An arginine on a helix of the DUF3363 domain-containing protein from Acetobacter tropicalis lies at the centre of this binding site, met by acidic side chains from two helices of a 93-residue minibinder. More arginines stand nearby, and a glycine-containing loop forms another part of the site.

Target sequence: MVAVGPEVAGPRPADREIVSVASRDGVYRADAHLAHARSMPRIPGGDANTYVASHVRRLEALRRAGVVERIEDGRWQIPGDYLERAAA

Starting binder sequence: SPLTEEEIAAHFAFIDFLIEDAESIQEELDEIINDGNEELKENIAQTIGDMNMYVGNLEITAEHVKNHAELYERAVPAIERYKKLIAAFKALQ

Predicted complex (target, then binder):
Amino acid sequence: MVAVGPEVAGPRPADREIVSVASRDGVYRADAHLAHARSMPRIPGGDANTYVASHVRRLEALRRAGVVERIEDGRWQIPGDYLERAAA
Amino acid sequence: SPLTEEEIAAHFAFIDFLIEDAESIQEELDEIINDGNEELKENIAQTIGDMNMYVGNLEITAEHVKNHAELYERAVPAIERYKKLIAAFKALQ
């Protein structure tokens, strides 16, 4: 077990996006992310629902690992050291 | 029509996110098979639904980028990876 999360692998691109769109109190909201994704330049062949669903699956994997806490449907509390913990 | 630089970057990001998610889904499959993870077993139908959505969008993307070799060569194997995962999850049902 590593006492401090080693940064060998680094955080995934999804993790940086999750932090970027989370609210100031550290809460990721899937519906807010969907609204944000819909405001971005269109991604041909992809859509905002698919993009957000991929990030939600990442958050659920991290919830199962104890890194994040699901507050309610569609909302997760992101810890202040999320990028370090998600990278481990 | 020709892809702009912004469109190319967006396609790389989209395909790469889904490639990473395929690795995570493979790990979930392994946890179901090797460890009997009951929460993941209960989610098999949802996981298949997500992957069907991903395949549909990757196929649209592959058609849009078929003349951009690097993007196409990323998209097509991702589609095939997801189709194999879908089949594996369906076999658990």
């Amino acid at each position: 077990m590593v006492a401090v999360g080693p940064e060998v692998a680094g955080p995934r691109p999804a993790d940086r996006e999750i932090v970027s769109v989370a609210s100031r109190d550290g809460v990721y909201r899937a519906d807010a992310h969907l609204a944000h994704a819909r405001s971005m330049p269109r991604i041909p062949g992809g859509d905002a629902n698919t993009y957000v669903a991929s990030h939600v699956r990442r958050l659920e994997a991290l919830r199962r690992a104890g890194v994040v806490e699901r507050i309610e449907d569609g909302r997760w509390q992101i810890p202040g050291d999320y990028l370090e913990r998600a990278a481990a | 029509s020709p892809l702009t630089e912004e469109e190319i970057a967006a396609h790389f990001a989209f395909i790469d996110f889904l490639i990473e998610d395929a690795e995570s889904i493979q790990e979930e499959l392994d946890e179901i098979i090797n460890d009997g993870n009951e929460e993941l077993k209960e989610n098999i139908a949802q996981t298949i639904g997500d992957m069907n959505m991903y395949v549909g969008n990757l196929e649209i993307t592959a058609e849009h980028v078929k003349n951009h070799a690097e993007l196409y060569e990323r998209a097509v194997p991702a589609i095939e990876r997801y189709k194999k995962l879908i089949a594996a999850f369906k076999a658990l049902q």

All structures and binding effects here are computed predictions, and experiments might show something different. Each mutant is made from, and compared with, the working design, meaning the best binder so far. Edits always refer to binder residues.

S24→F + T61→Q gives a far better predicted binder and becomes the working design. On helix 1, serine only grazes target R12 and A61, whereas phenylalanine lies against R12 and R58. On helix 2, the longer glutamine hydrogen-bonds to the backbone of target G45, which threonine scarcely reaches. Either edit, or both, could account for the gain.

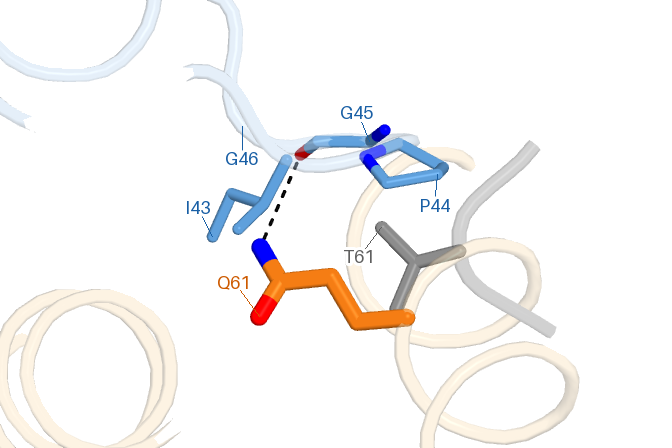
T61→Q beside target I43, P44, G45 and G46, with the old side chain gray, the new one orange and target residues blue. Only one of the repeated predictions is pictured each time, with dashes for its possible hydrogen bonds; the text goes by what most predictions agree on, which may be fewer bonds.

With E23→D, the mutant is a poorer predicted binder. The helix 1 glutamate only brushes target R12, and the shorter aspartate holds no lasting contact. Binder E7 and F14 gain contacts with target R42 and H55, respectively, so the decline has no clear structural explanation.

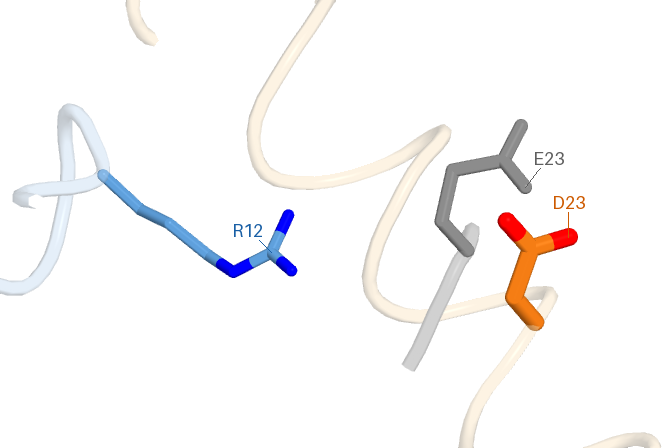
E23→D shown with target R12.

F24→S + H64→Y makes a far poorer predicted binder. Restoring serine removes the packing against target R12 and R58. On helix 2, histidine rests on target P44, while tyrosine merely skims R42. Both losses may contribute.

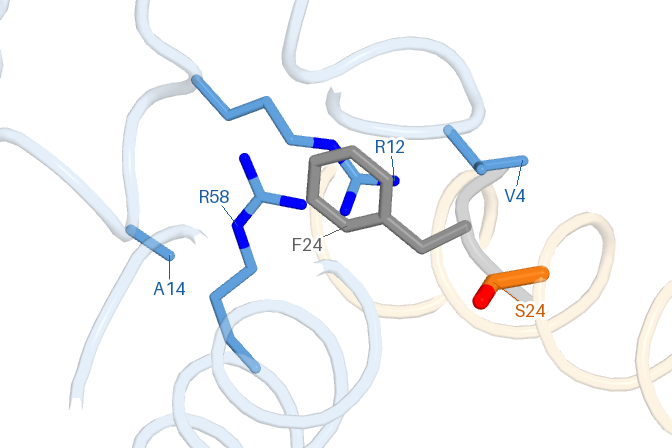
F24→S among target V4, R12, A14 and R58.

A poorer predicted binder results from E23→D + E27→Q. Both helix 1 glutamates lie at the fringe of target R12. The aspartate loses touch, the glutamine grazes target G5 and V8, and binder F24 picks up target E7 and V8. Withdrawing negative charge from around R12 may outweigh those additions.

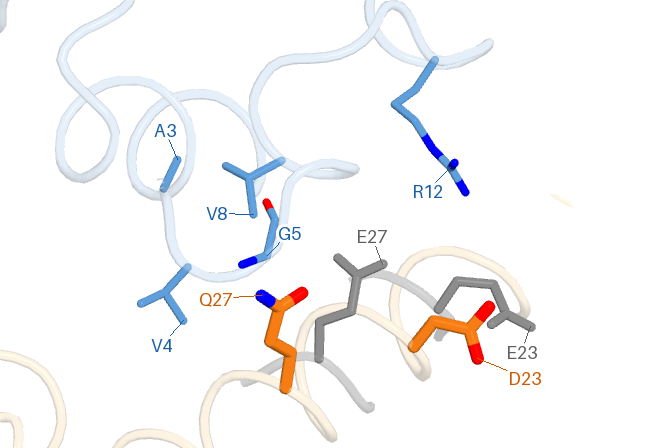
E23→D and E27→Q near target G5, V8 and R12.

The E20→L mutant is a far poorer predicted binder. Glutamate on helix 1 forms a salt bridge with target R12 and sits against A14; with leucine, the binder cannot be placed reliably. This suggests that a hydrophobic side chain of similar size cannot stand in for the charge pair.

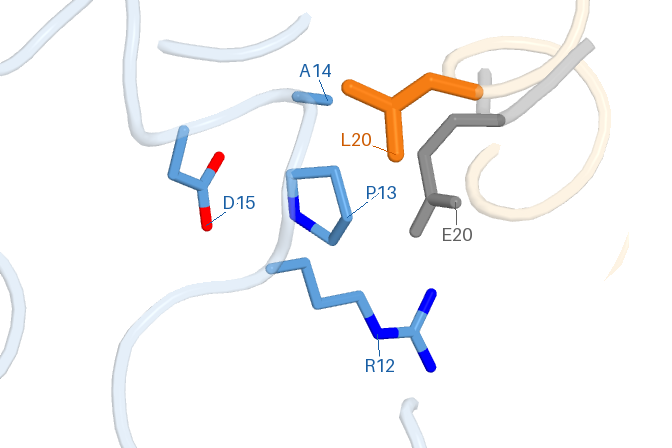
E20→L overlaid on the working design's pose, with target R12, P13, A14 and D15.

D50→P, on helix 2, yields a far poorer predicted binder. The aspartate's salt bridge to target R57 dwindles to a glancing contact. Proline has no charge and lacks the backbone amide hydrogen that a helix normally uses, so it may also disturb the fold locally.

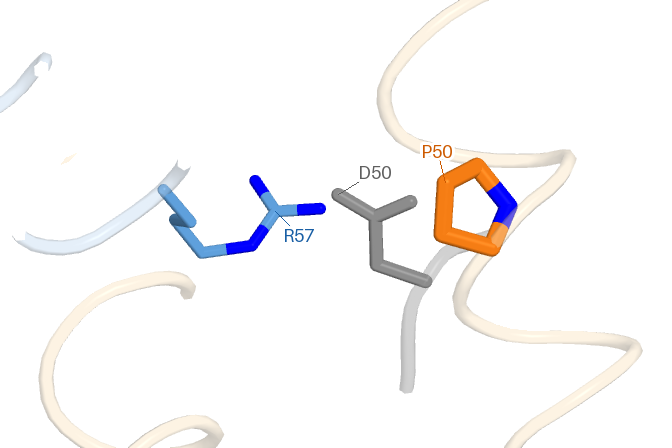
D50→P next to target R57.

After L40→K, the design is a far poorer predicted binder. Leucine on helix 2 rests against target R64, but lysine finds no stable partner. The binder shifts, and its neighbouring E39 loses target R63 and R64. Repulsion between lysine and these arginines is a likely cause.

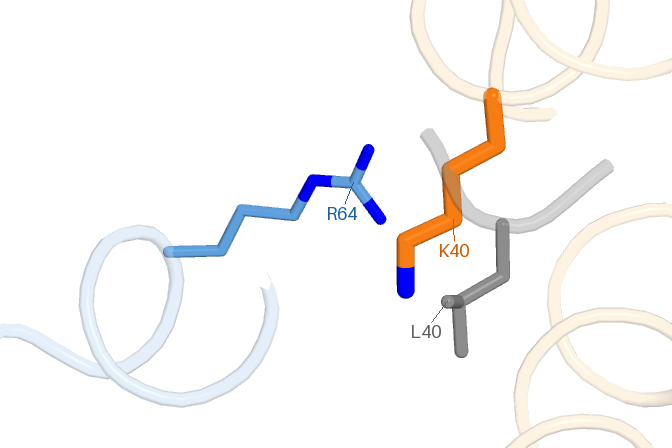
L40→K shown with target R64.

F24→A + E28→V produces a far poorer predicted binder. Alanine retains only a trace of the ring's contact with target R12, and valine cannot replace the salt bridges from helix 1 to target R57 and R64. Binder E39 also leaves R64, although binder D21 settles against R57. The cost cannot be divided between the edits.

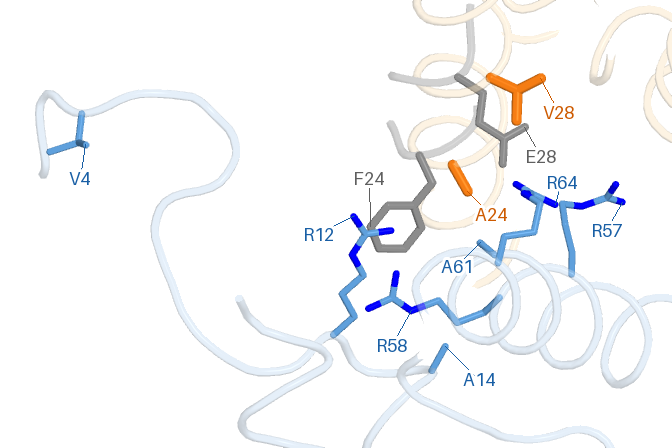
F24→A and E28→V with target R12, R57, R58 and R64.

Combining E20→K + E31→D gives a far poorer predicted binder, whose position on the target is uncertain. Lysine puts a positive charge where glutamate pairs with target R12, while E31, further along helix 1, has no regular contact to lose. The charge reversal is the likelier cause, in keeping with the leucine result.

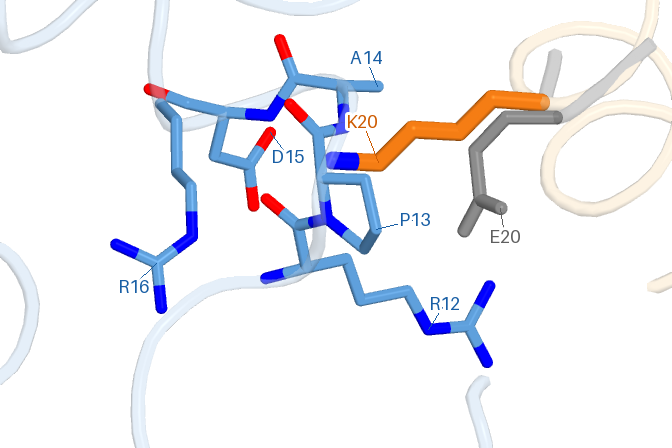
E20→K overlaid on the working design's pose, with target R12 through R16.

F17→M + E31→D is a far better predicted binder, and both edits are carried forward. On helix 1, methionine keeps the phenylalanine's contacts with target S54 and H55 and exchanges A14 for Y51. Binder F14 now meets target T50, and hydrogen bonds form from binder D21 to target S54 and from binder N57 to the target D47 backbone. Position 31 stays out of contact, so removing the bulky ring plausibly lets the helices seat better, though that edit is not tested alone.

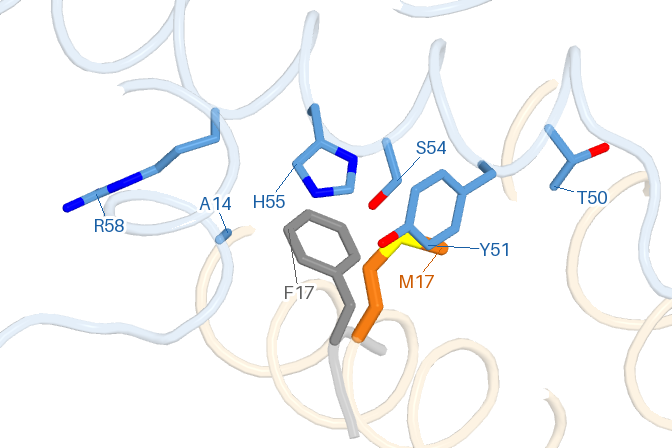
F17→M among target A14, Y51, S54 and H55.

With D21→H + Q61→Y, the result is a far poorer predicted binder. The edits replace side chains that hydrogen-bond to target S54 and the G45 backbone. No dependable bound arrangement emerges, perhaps because the larger rings cannot reproduce those polar contacts.

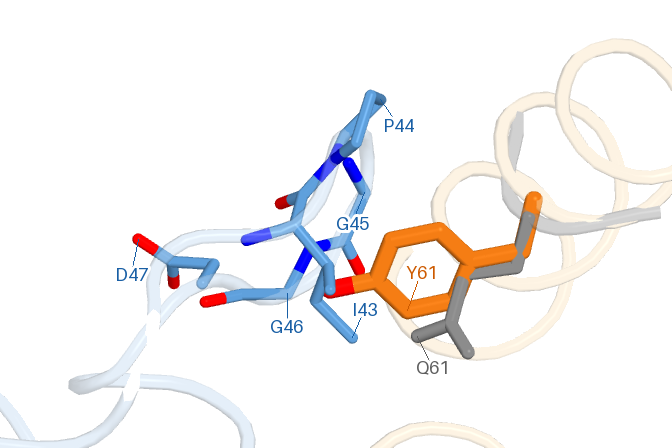
Q61→Y overlaid on the working design's pose, with target I43 through D47.

T47→Y + Q61→A, both on helix 2, makes a far poorer predicted binder. Threonine hydrogen-bonds to target R57, whereas tyrosine only brushes R57 and R64. Alanine has no polar side chain to offer the target G45 backbone. Packing also rearranges around target I43, but the missing hydrogen bonds are a plausible explanation.

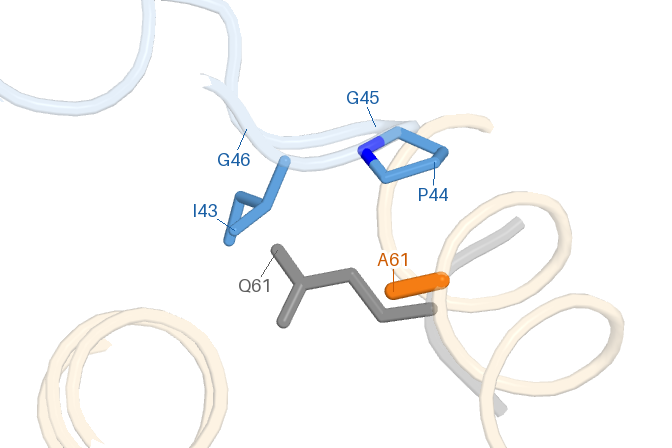
Q61→A beside target I43, P44, G45 and G46.

The F24→Y + Q61→Y mutant is a poorer predicted binder. Binder Y24 gains a hydrogen bond to target R12 but releases R58, and binder Y61 leans on target I43 instead of bonding to G45. Binder F14 and M17 also lose target Y51 and H55, respectively. The new contacts apparently fail to compensate.

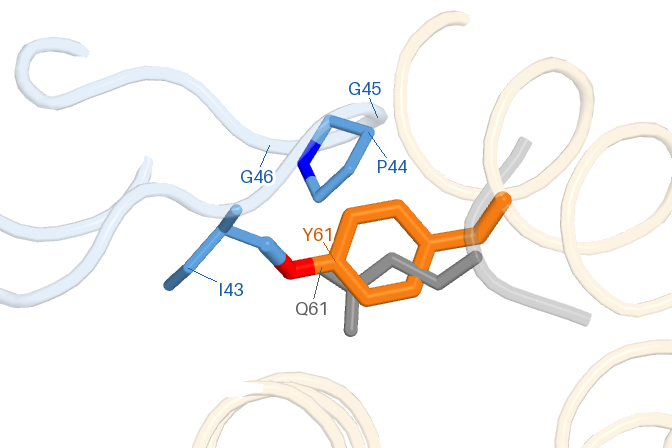
Q61→Y beside target I43, P44, G45 and G46.

A far poorer predicted binder comes from I25→P + E39→D. In the working design, isoleucine lies against target R57, and glutamate pairs with target R63 while touching R64. The mutant's placement is unreliable. Proline may distort helix 1 here, and the shorter acid on helix 2 may fall short of R63.

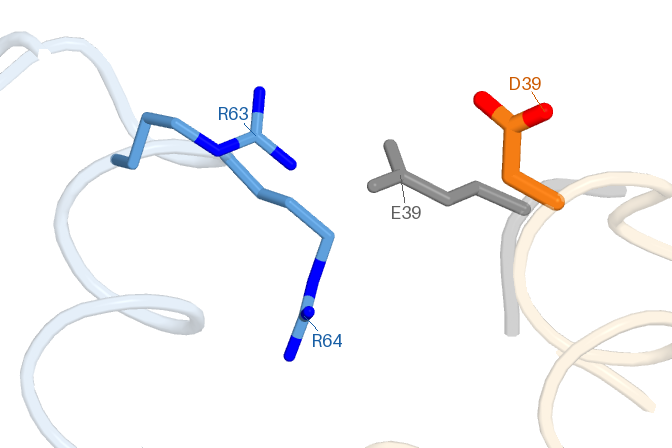
E39→D overlaid on the working design's pose, with target R63 and R64.

M17→P gives a better predicted binder and joins the working design. Proline keeps target Y51 and H55 but gives up S54. Binder A10 gains target P41, and binder F14 moves from target T50 to M40 and I43. Binder D21 loses its hydrogen bond to target S54, and binder T47 its packing against target R57. Although proline often strains helices, its compact ring may here let helix 1 approach the target loop.

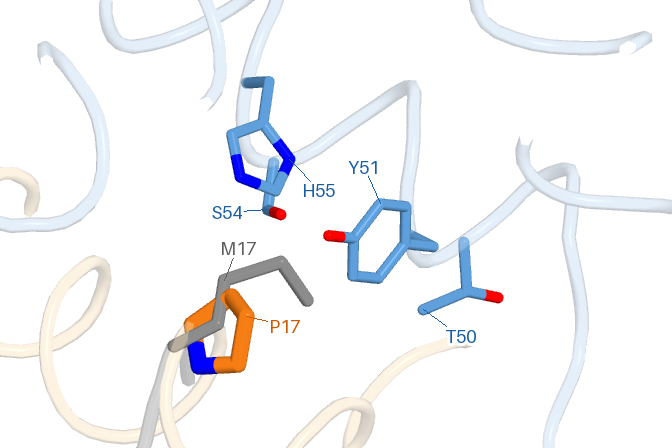
M17→P among target T50, Y51, S54 and H55.

E7→Q, early in helix 1, leaves a poorer predicted binder. Both side chains lie against target I43, and the only contact lost is between binder L18 and target T50. Local contacts explain little, though removing an acid may weaken attraction to this arginine-rich surface.

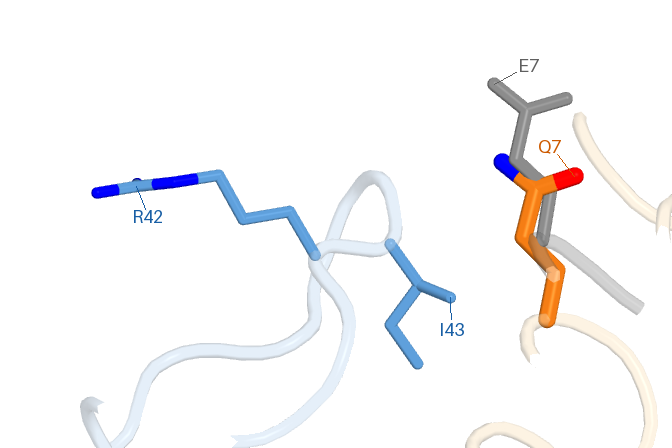
E7→Q next to target R42 and I43.

With F24→I + E39→I, the design is a poorer predicted binder. Binder I24 keeps target R58 but trades R12 for R57, while binder I39 loses the glutamate's hold on target R63 and R64. Binder P17, L40 and D50 also lose some packing. The missing ring and the missing salt bridge could each matter.

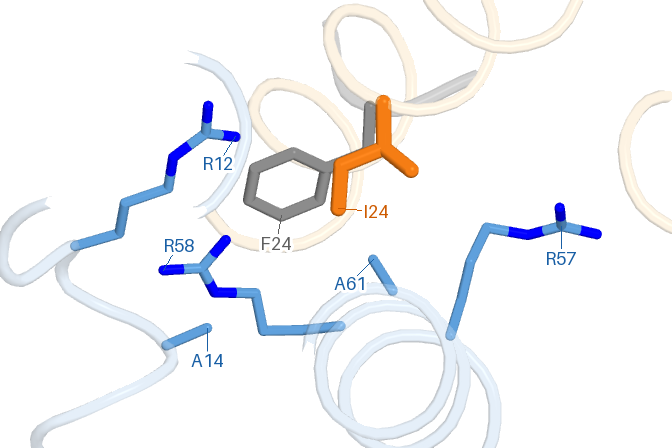
F24→I among target R12, R57 and R58.

F24→Y + E39→K yields a poorer predicted binder. Tyrosine retains target R58 without R12. Lysine removes the glutamate's like-charge approach to target E60, but also its contacts with R63 and R64. The acid may be worth keeping despite E60, although the paired edit leaves this unresolved.

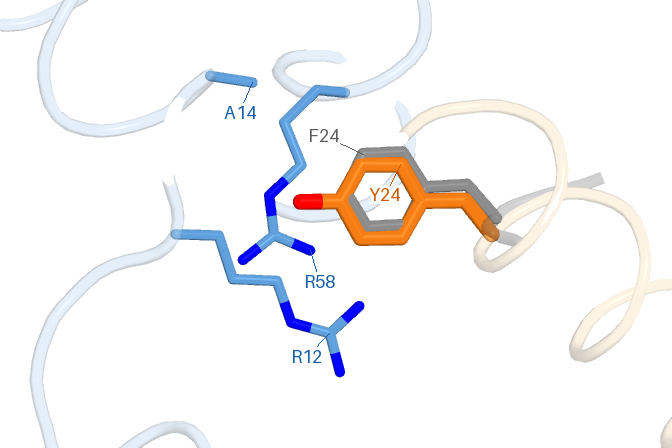
F24→Y with target R12, A14 and R58.

The best design overall carries F17→P + S24→F + E31→D + T61→Q. It is a far better predicted binder than the starting design, and its interface is modelled with confidence.

Final binder sequence: SPLTEEEIAAHFAFIDPLIEDAEFIQEELDDIINDGNEELKENIAQTIGDMNMYVGNLEIQAEHVKNHAELYERAVPAIERYKKLIAAFKALQ

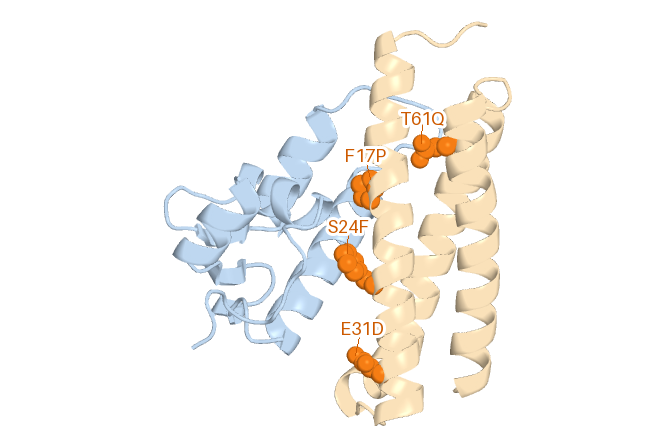
The whole final complex, with the target pale blue, the binder pale orange and side chains that differ from the start as orange spheres.

The predictions favor a binder that meets this target's arginines with acids: E20 for target R12, D21 and D50 for target R57, E28 for target R57 and R64, and E39 for target R63. Single edits support E20 and D50 most directly, although proline at 50 changes more than charge. The arginines also offer packing surfaces, served by binder F24, I25 and L40, while binder T47 adds a hydrogen bond. Phenylalanine appears preferable at 24, but every alternative comes with a second edit.

Toward the target loop, the predictions favor glutamine at binder position 61 to reach the G45 backbone, again on evidence from paired edits. They also favor a compact nonpolar residue at 17 against target Y51 and H55, with binder F14 lying against target M40 and I43. They disfavor lysine facing the arginines, trimming or neutralizing even the peripheral acids E7 and E23, and large rings in place of the hydrogen-bonding residues at 21, 47 and 61. Proline depends on position: it is favored at 17, whereas mutants carrying it at 25 or 50 are far poorer predicted binders.